# Side-chain choices in an antibody against a Thermosipho DUF3168 protein

The target is a DUF3168 domain-containing protein from Thermosipho, or possibly one domain of it. Its binding site lies mostly on β-strands, where hydrophobic side chains sit among charged and polar ones.

Target sequence: MFSQIQPLITGLQAYFDNVTLTNDKALQKPNNAVIFIDRVVPEYLTSSRIRKTCELAIMFSIDGTADTAYQTSDTKIADIESVLESTFSYYEIQEIQYSYVNNLHRLFVFVQFTIQWEE

The binder is an antibody Fv, numbered sequentially along each chain. Its residues are marked heavy or light, and all others belong to the target.

Starting design: VH: QVQLVQSGAEVKKPGASVKVSCKASGYTFTVFDINWMRQAPGQGLEWMGWIDRHNGGGTYADKFQGRVTFTLDTSISTAYMELSRLRSDDTAVYYCARLFTRRFRALAYWGQGTLVTVSS VL: DVVMTQSPLSLPVTLGQPASISCRSSQSLVNSYGYNLLHWYLQKPGQSPQLLIYLGFLRFSGVPDRFSGSGSGTDFTLKISRVEAEDVGVYYCMQGLQLPFTFGQGTKLEIK

All structures are predictions, and each effect reflects a computed score for the interface, not a measurement. Every mutant is made from, and compared with, the best design so far.

## CDR-H3 and its neighbouring loops

Heavy Arg103→Asn, in CDR-H3, ranks higher than the start and is carried forward. Both side chains rest against target Phe36, but asparagine here lacks arginine's hydrogen bond to the Ile37 backbone, and heavy Phe100 loses contact with Glu95. These losses do not explain the gain, although less positive charge near target Arg39 may be favorable.

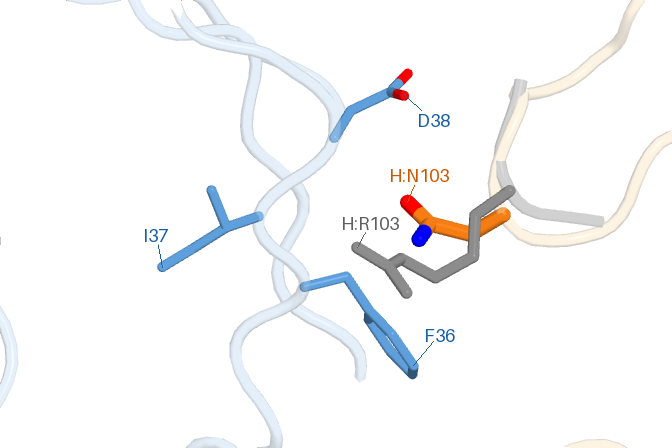
Heavy Arg103→Asn, with the old side chain gray, the new one orange, and target Phe36, Ile37 and Asp38 blue. Only one of the repeated predictions is pictured each time, with dashes for its possible hydrogen bonds; the text follows the consensus of the predictions, so the two can differ.

The mutant combining heavy Phe32→Arg, heavy Asp52→Leu and light Tyr35→Glu is far inferior by the score and is set aside. The new CDR-H1 arginine pairs with target Glu55, but gives up packing on Gln94 and Gln112 and approaches the like charge of Arg39. Leucine in CDR-H2 removes a salt bridge to that same Arg39. In CDR-L1, glutamate only grazes Leu27, whereas tyrosine covers Asp24, Leu27 and Phe36. Any of these changes could contribute.

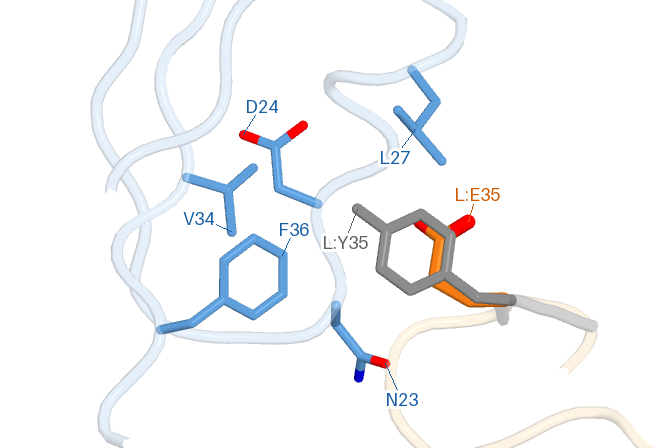
Light Tyr35→Glu beside target Asp24, Leu27 and Phe36.

Together, heavy Thr28→Asn, Phe100→Arg and Phe104→Trp rank far lower and are dropped. Beforehand, the CDR-H1 threonine hydrogen-bonds to target Gln94, heavy Phe100 lies against Gln97 and Phe110, and heavy Phe104 meets Phe36, Met59 and Phe110. The mutant cannot be placed reliably, so its contacts are unknown. A charge and a bulkier ring may fit poorly on this largely hydrophobic surface.

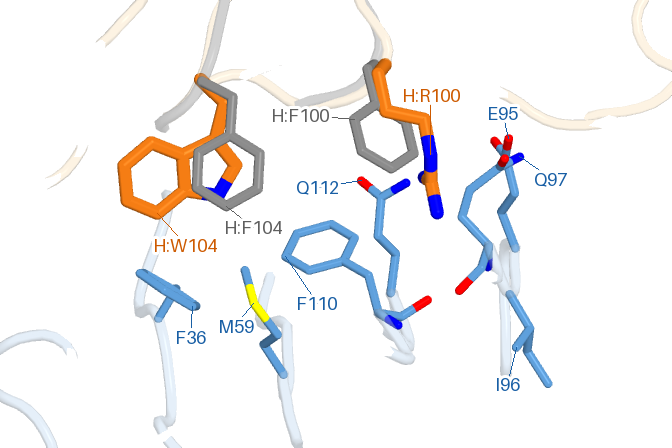
Heavy Phe100→Arg and Phe104→Trp, overlaid on the earlier design's pose, with target Phe36, Met59, Gln97 and Phe110.

Heavy Tyr109→Arg with light Leu58→Arg and Phe60→Asn is expected to hurt greatly and is not kept. The CDR-H3 tyrosine hydrogen-bonds to target Glu95 and Gln97. In CDR-L2, the leucine contacts Ser99 and Phe108, and the phenylalanine leans on Gln97. No dependable pose emerges for the mutant, but its charged and polar replacements plausibly disrupt this packing.

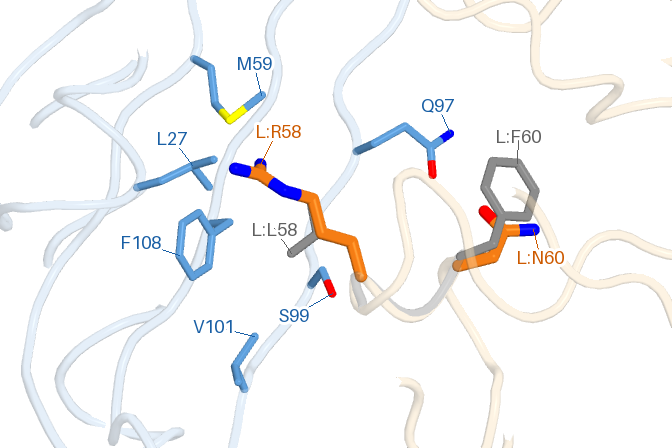
Light Leu58→Arg and Phe60→Asn, overlaid on the earlier design's pose, with target Gln97, Ser99 and Phe108.

## CDR-L1 and the heavy-chain periphery

On its own, light Tyr35→Asp ranks lower, so tyrosine stays. Aspartate gains a hydrogen bond to target Asn23 but gives up the ring's contacts with Asp24, Leu27 and Phe36. A short, charged side chain is probably a poor cover for the nonpolar surface around Phe36.

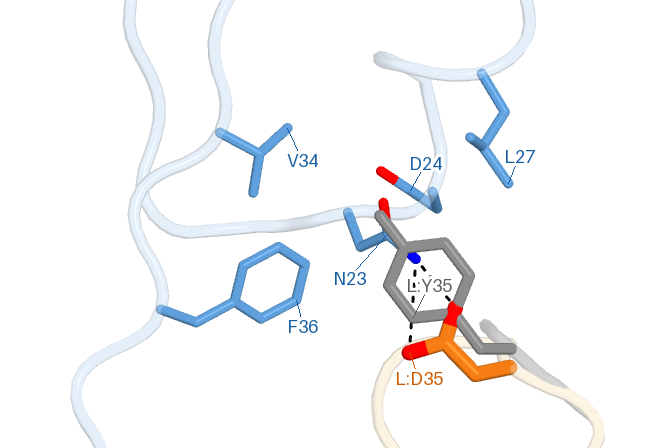
Light Tyr35→Asp near target Asn23, Asp24, Leu27 and Phe36.

Pairing heavy Arg53→Thr with heavy Leu99→Met gives a mutant that is superior by the score and becomes the best design so far. The CDR-H2 arginine only brushes target Arg39, and threonine makes no lasting contact. Neither does leucine or methionine at the CDR-H3 position. Relief of repulsion from Arg39 is a reasonable inference, but an indirect effect of methionine on the loop is also possible.

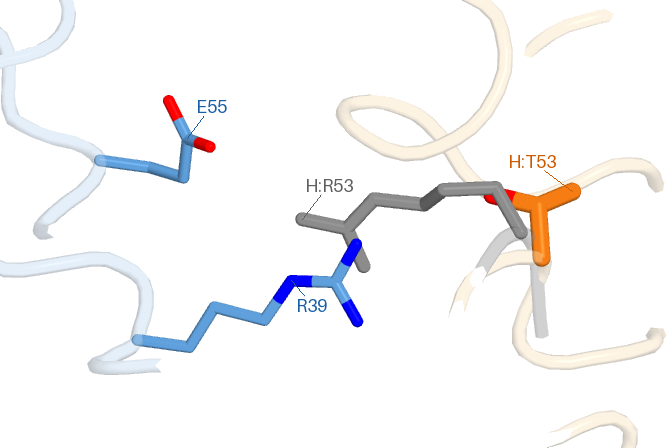
Heavy Arg53→Thr with target Arg39 and Glu55.

## Polar contacts of CDR-H3 and CDR-L2

With heavy Arg98→Asn and Arg102→Lys, the design ranks far lower, and both arginines are retained. Heavy Arg98 forms a salt bridge with target Glu95, while heavy Arg102 pairs with Asp38 and lies against Arg39 despite their like charges. The mutant's placement is uncertain. Asparagine cannot supply a charge pair, and lysine may not reproduce the geometry of arginine's flat end group.

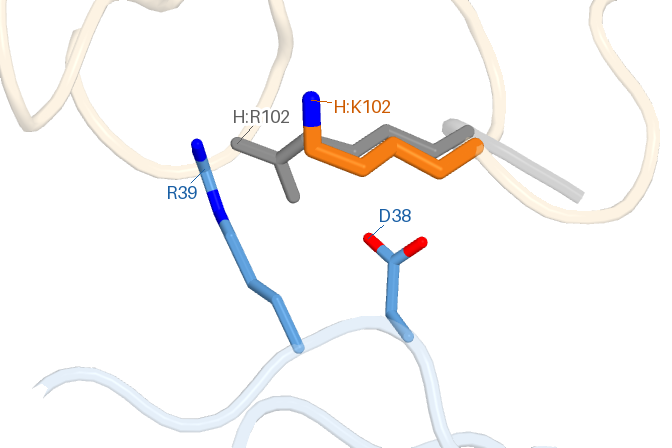
Heavy Arg102→Lys beside target Asp38 and Arg39.

Heavy Arg98→Gly plus light Arg59→Lys is inferior by the score and is discarded. Lysine preserves the CDR-L2 hydrogen bonds to target Ser99 and Tyr100, whereas glycine forfeits the Glu95 salt bridge. Heavy-chain packing on Glu55, Phe110 and Gln112 also diminishes, although new polar contacts form with Ile37 and Arg39. Glycine is the likelier cause, but this mutant does not isolate it.

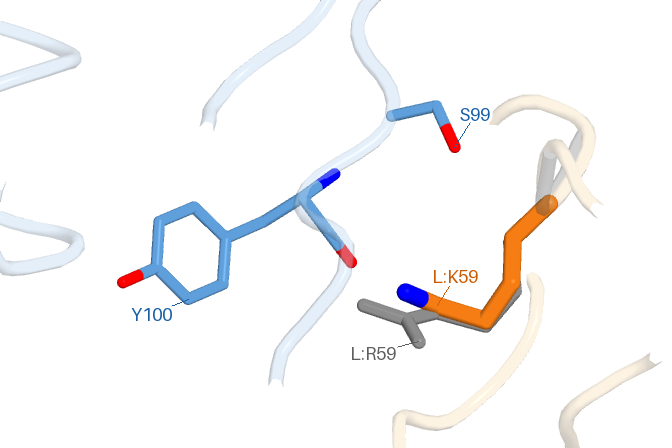
Light Arg59→Lys alongside target Ser99 and Tyr100.

The substitution heavy Thr101→Arg is expected to hurt, and threonine remains. Threonine sits against target Phe110; arginine instead reaches Phe36 and Gln112 and forms a salt bridge with Asp38. Other contacts shift both ways, with heavy Thr30, Val31 and Phe32 letting go of Arg39, Glu55 and Gln112, respectively. Accommodating the long side chain may cost more than its salt bridge returns.

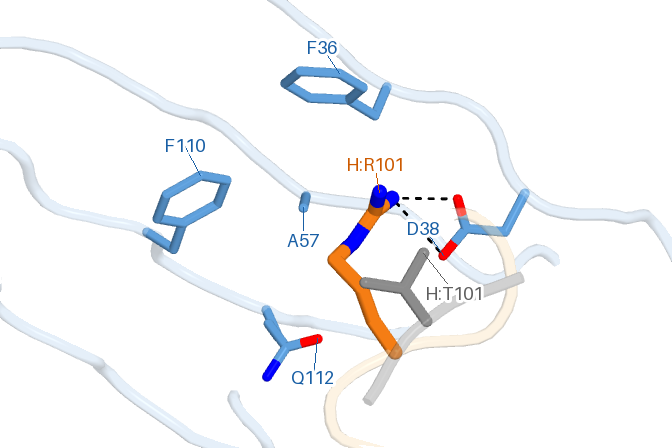
Heavy Thr101→Arg among target Phe36, Asp38, Phe110 and Gln112.

Light Arg59→Thr leaves the ranking essentially unchanged and is not adopted. The residue's backbone still hydrogen-bonds to target Ser99, while a further bond to Ser99 replaces the one to the Tyr100 backbone. This suggests that the main-chain contact matters more here than the positive charge.

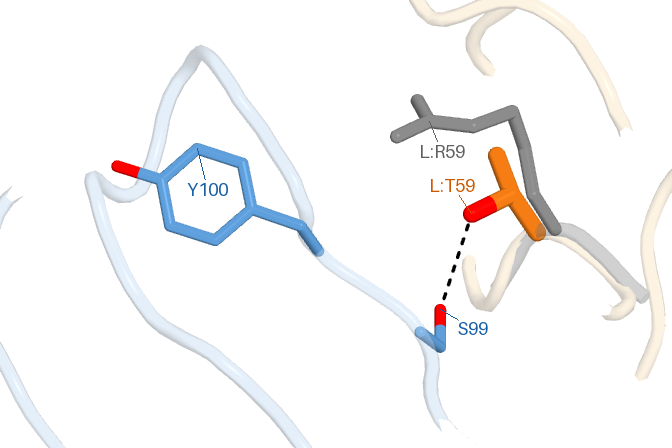
Light Arg59→Thr next to target Ser99 and Tyr100.

## Packing across the strands

The combination of heavy Phe100→Leu and light Arg59→Pro ranks higher, and both are carried forward. Leucine keeps the contact with target Gln97, gives up Glu95 and Phe110, and makes a backbone hydrogen bond to Gln112. Next door, heavy Thr101 gains a bond to Asp38. Proline retains the backbone bond to Ser99 and rests on Tyr100. A smaller hydrophobic residue may let CDR-H3 settle, or proline may steady CDR-L2; their contributions cannot be separated.

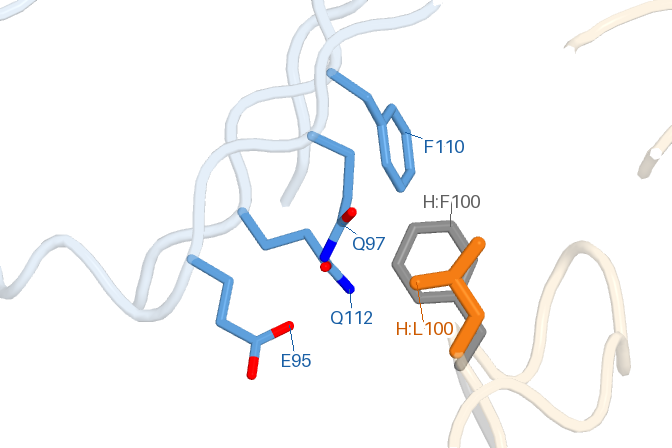
Heavy Phe100→Leu with target Glu95, Gln97, Phe110 and Gln112.

A CDR-L2 mutant carrying light Leu58→Asp, Phe60→Gln and Ser61→Val is far inferior by the score and goes no further. In the best design so far, the leucine nestles against target Met59, Ser99 and Phe108, while the phenylalanine contacts Gln97 and the serine hydrogen-bonds to it. The mutant has no trustworthy pose. Putting a carboxylate on a hydrophobic patch is probably costly, as may be removing the ring and the hydroxyl.

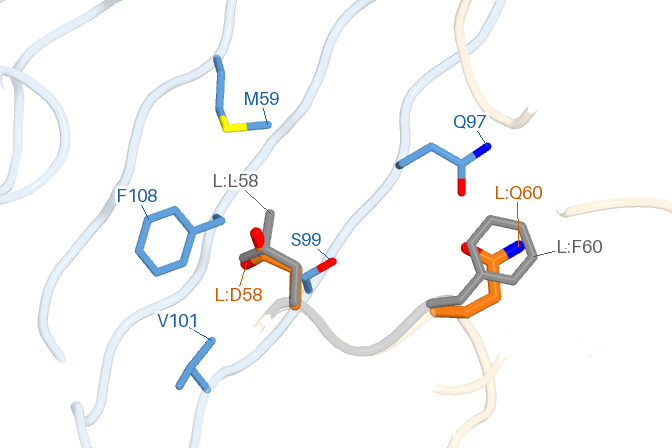
Light Leu58→Asp and Phe60→Gln, overlaid on the earlier design's pose, with target Met59, Gln97, Ser99 and Phe108.

Heavy Ala108→Ser, light Asn31→Asp and light Tyr35→Leu are together expected to help, and all are kept. The first two positions, in CDR-H3 and CDR-L1, have no persistent target contact before or after. Leucine releases target Leu27 but stays on Phe36, consistent with a preference for nonpolar packing there. Elsewhere, heavy Asp33 gains a salt bridge to Arg39, heavy Arg102 loses one to Glu55, and heavy Leu100 shifts from Gln97 to Phe110. No single substitution can take the credit.

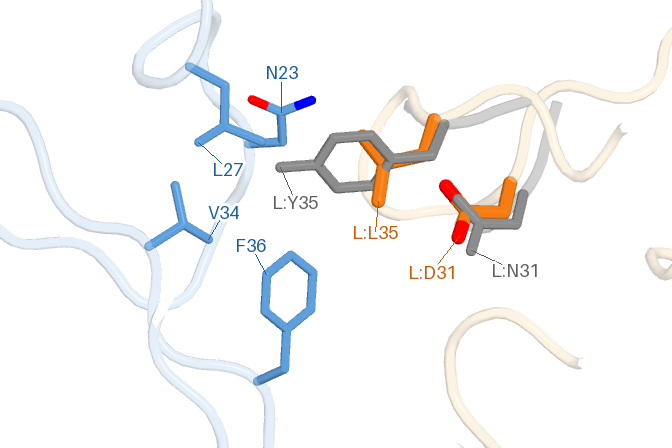
Light Tyr35→Leu and Asn31→Asp near target Asn23, Leu27 and Phe36.

When heavy Leu100→Ser joins light Leu58→Gln and Ser61→Met, the mutant ranks far lower and is rejected. The new serine loses the contacts with target Phe110 and Gln112. Glutamine merely skims Ser99, leaving Met59 and Phe108, and methionine loses the hydrogen bonds to Gln97 and the Tyr98 backbone. Weakening the contacts of CDR-H3 and CDR-L2 at once probably accounts for the large drop.

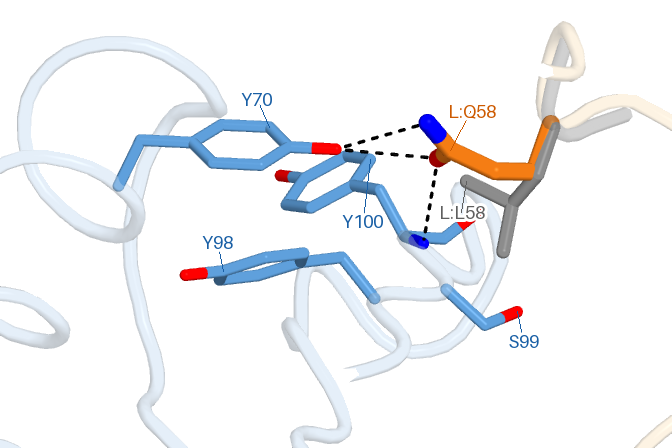
Light Leu58→Gln, with the old binder overlaid on the new pose, near target Tyr70, Tyr98, Ser99 and Tyr100.

Heavy Val31→Ser with heavy Asn103→His is inferior by the score, and neither is retained. The CDR-H1 valine fits against target Glu55 and Gln94 and bonds to Arg39 through its backbone, whereas serine makes only glancing contacts. Histidine stays on Phe36 but lacks the hydrogen bond to the Ile37 backbone that asparagine makes in this background. Either loss could matter.

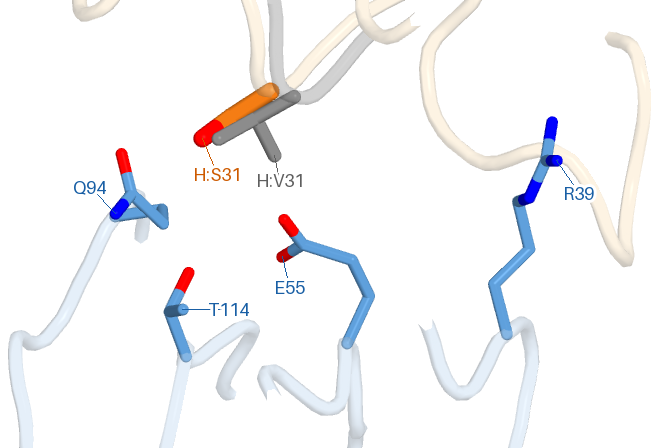
Heavy Val31→Ser with target Arg39, Glu55, Gln94 and Thr114.

## The whole interface

The best design overall ranks far higher than the start. It carries heavy Arg53→Thr, Leu99→Met, Phe100→Leu, Arg103→Asn and Ala108→Ser, with light Asn31→Asp, Tyr35→Leu and Arg59→Pro, and its interface is predicted with confidence.

Final design: VH: QVQLVQSGAEVKKPGASVKVSCKASGYTFTVFDINWMRQAPGQGLEWMGWIDTHNGGGTYADKFQGRVTFTLDTSISTAYMELSRLRSDDTAVYYCARMLTRNFRALSYWGQGTLVTVSS VL: DVVMTQSPLSLPVTLGQPASISCRSSQSLVDSYGLNLLHWYLQKPGQSPQLLIYLGFLPFSGVPDRFSGSGSGTDFTLKISRVEAEDVGVYYCMQGLQLPFTFGQGTKLEIK

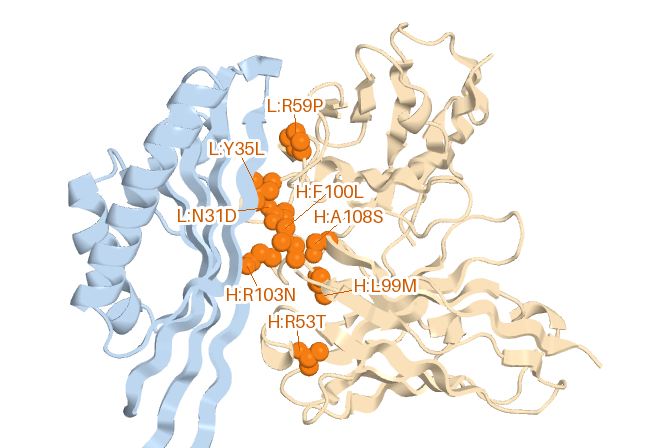
The final complex, with the target pale blue, the binder pale orange and side chains that differ from the start as orange spheres.

The predictions favor hydrophobic cover for target Phe36, Met59, Phe108 and Phe110, supplied by heavy Leu100 and Phe104 and light Leu35, Phe57 and Leu58. Around this patch, they favor complementary charges: heavy Asp33 and Asp52 facing target Arg39, heavy Arg98 facing Glu95, and heavy Arg102 facing Asp38. Compact polar residues at heavy 101, heavy 103 and light 61 provide hydrogen bonds, while heavy Val31, heavy Phe32 and light Phe60 pack against the polar rim. Light 59 bonds through its backbone and appears tolerant of different side chains.

The predictions disfavor aspartate at light 35 and arginine at heavy 101 or 103. Mutants with several substitutions also argue, less directly, against charged or polar residues at light 58 and heavy 100, and against removing heavy Arg98. On this surface, a new salt bridge or hydrogen bond is not by itself expected to repay lost hydrophobic packing.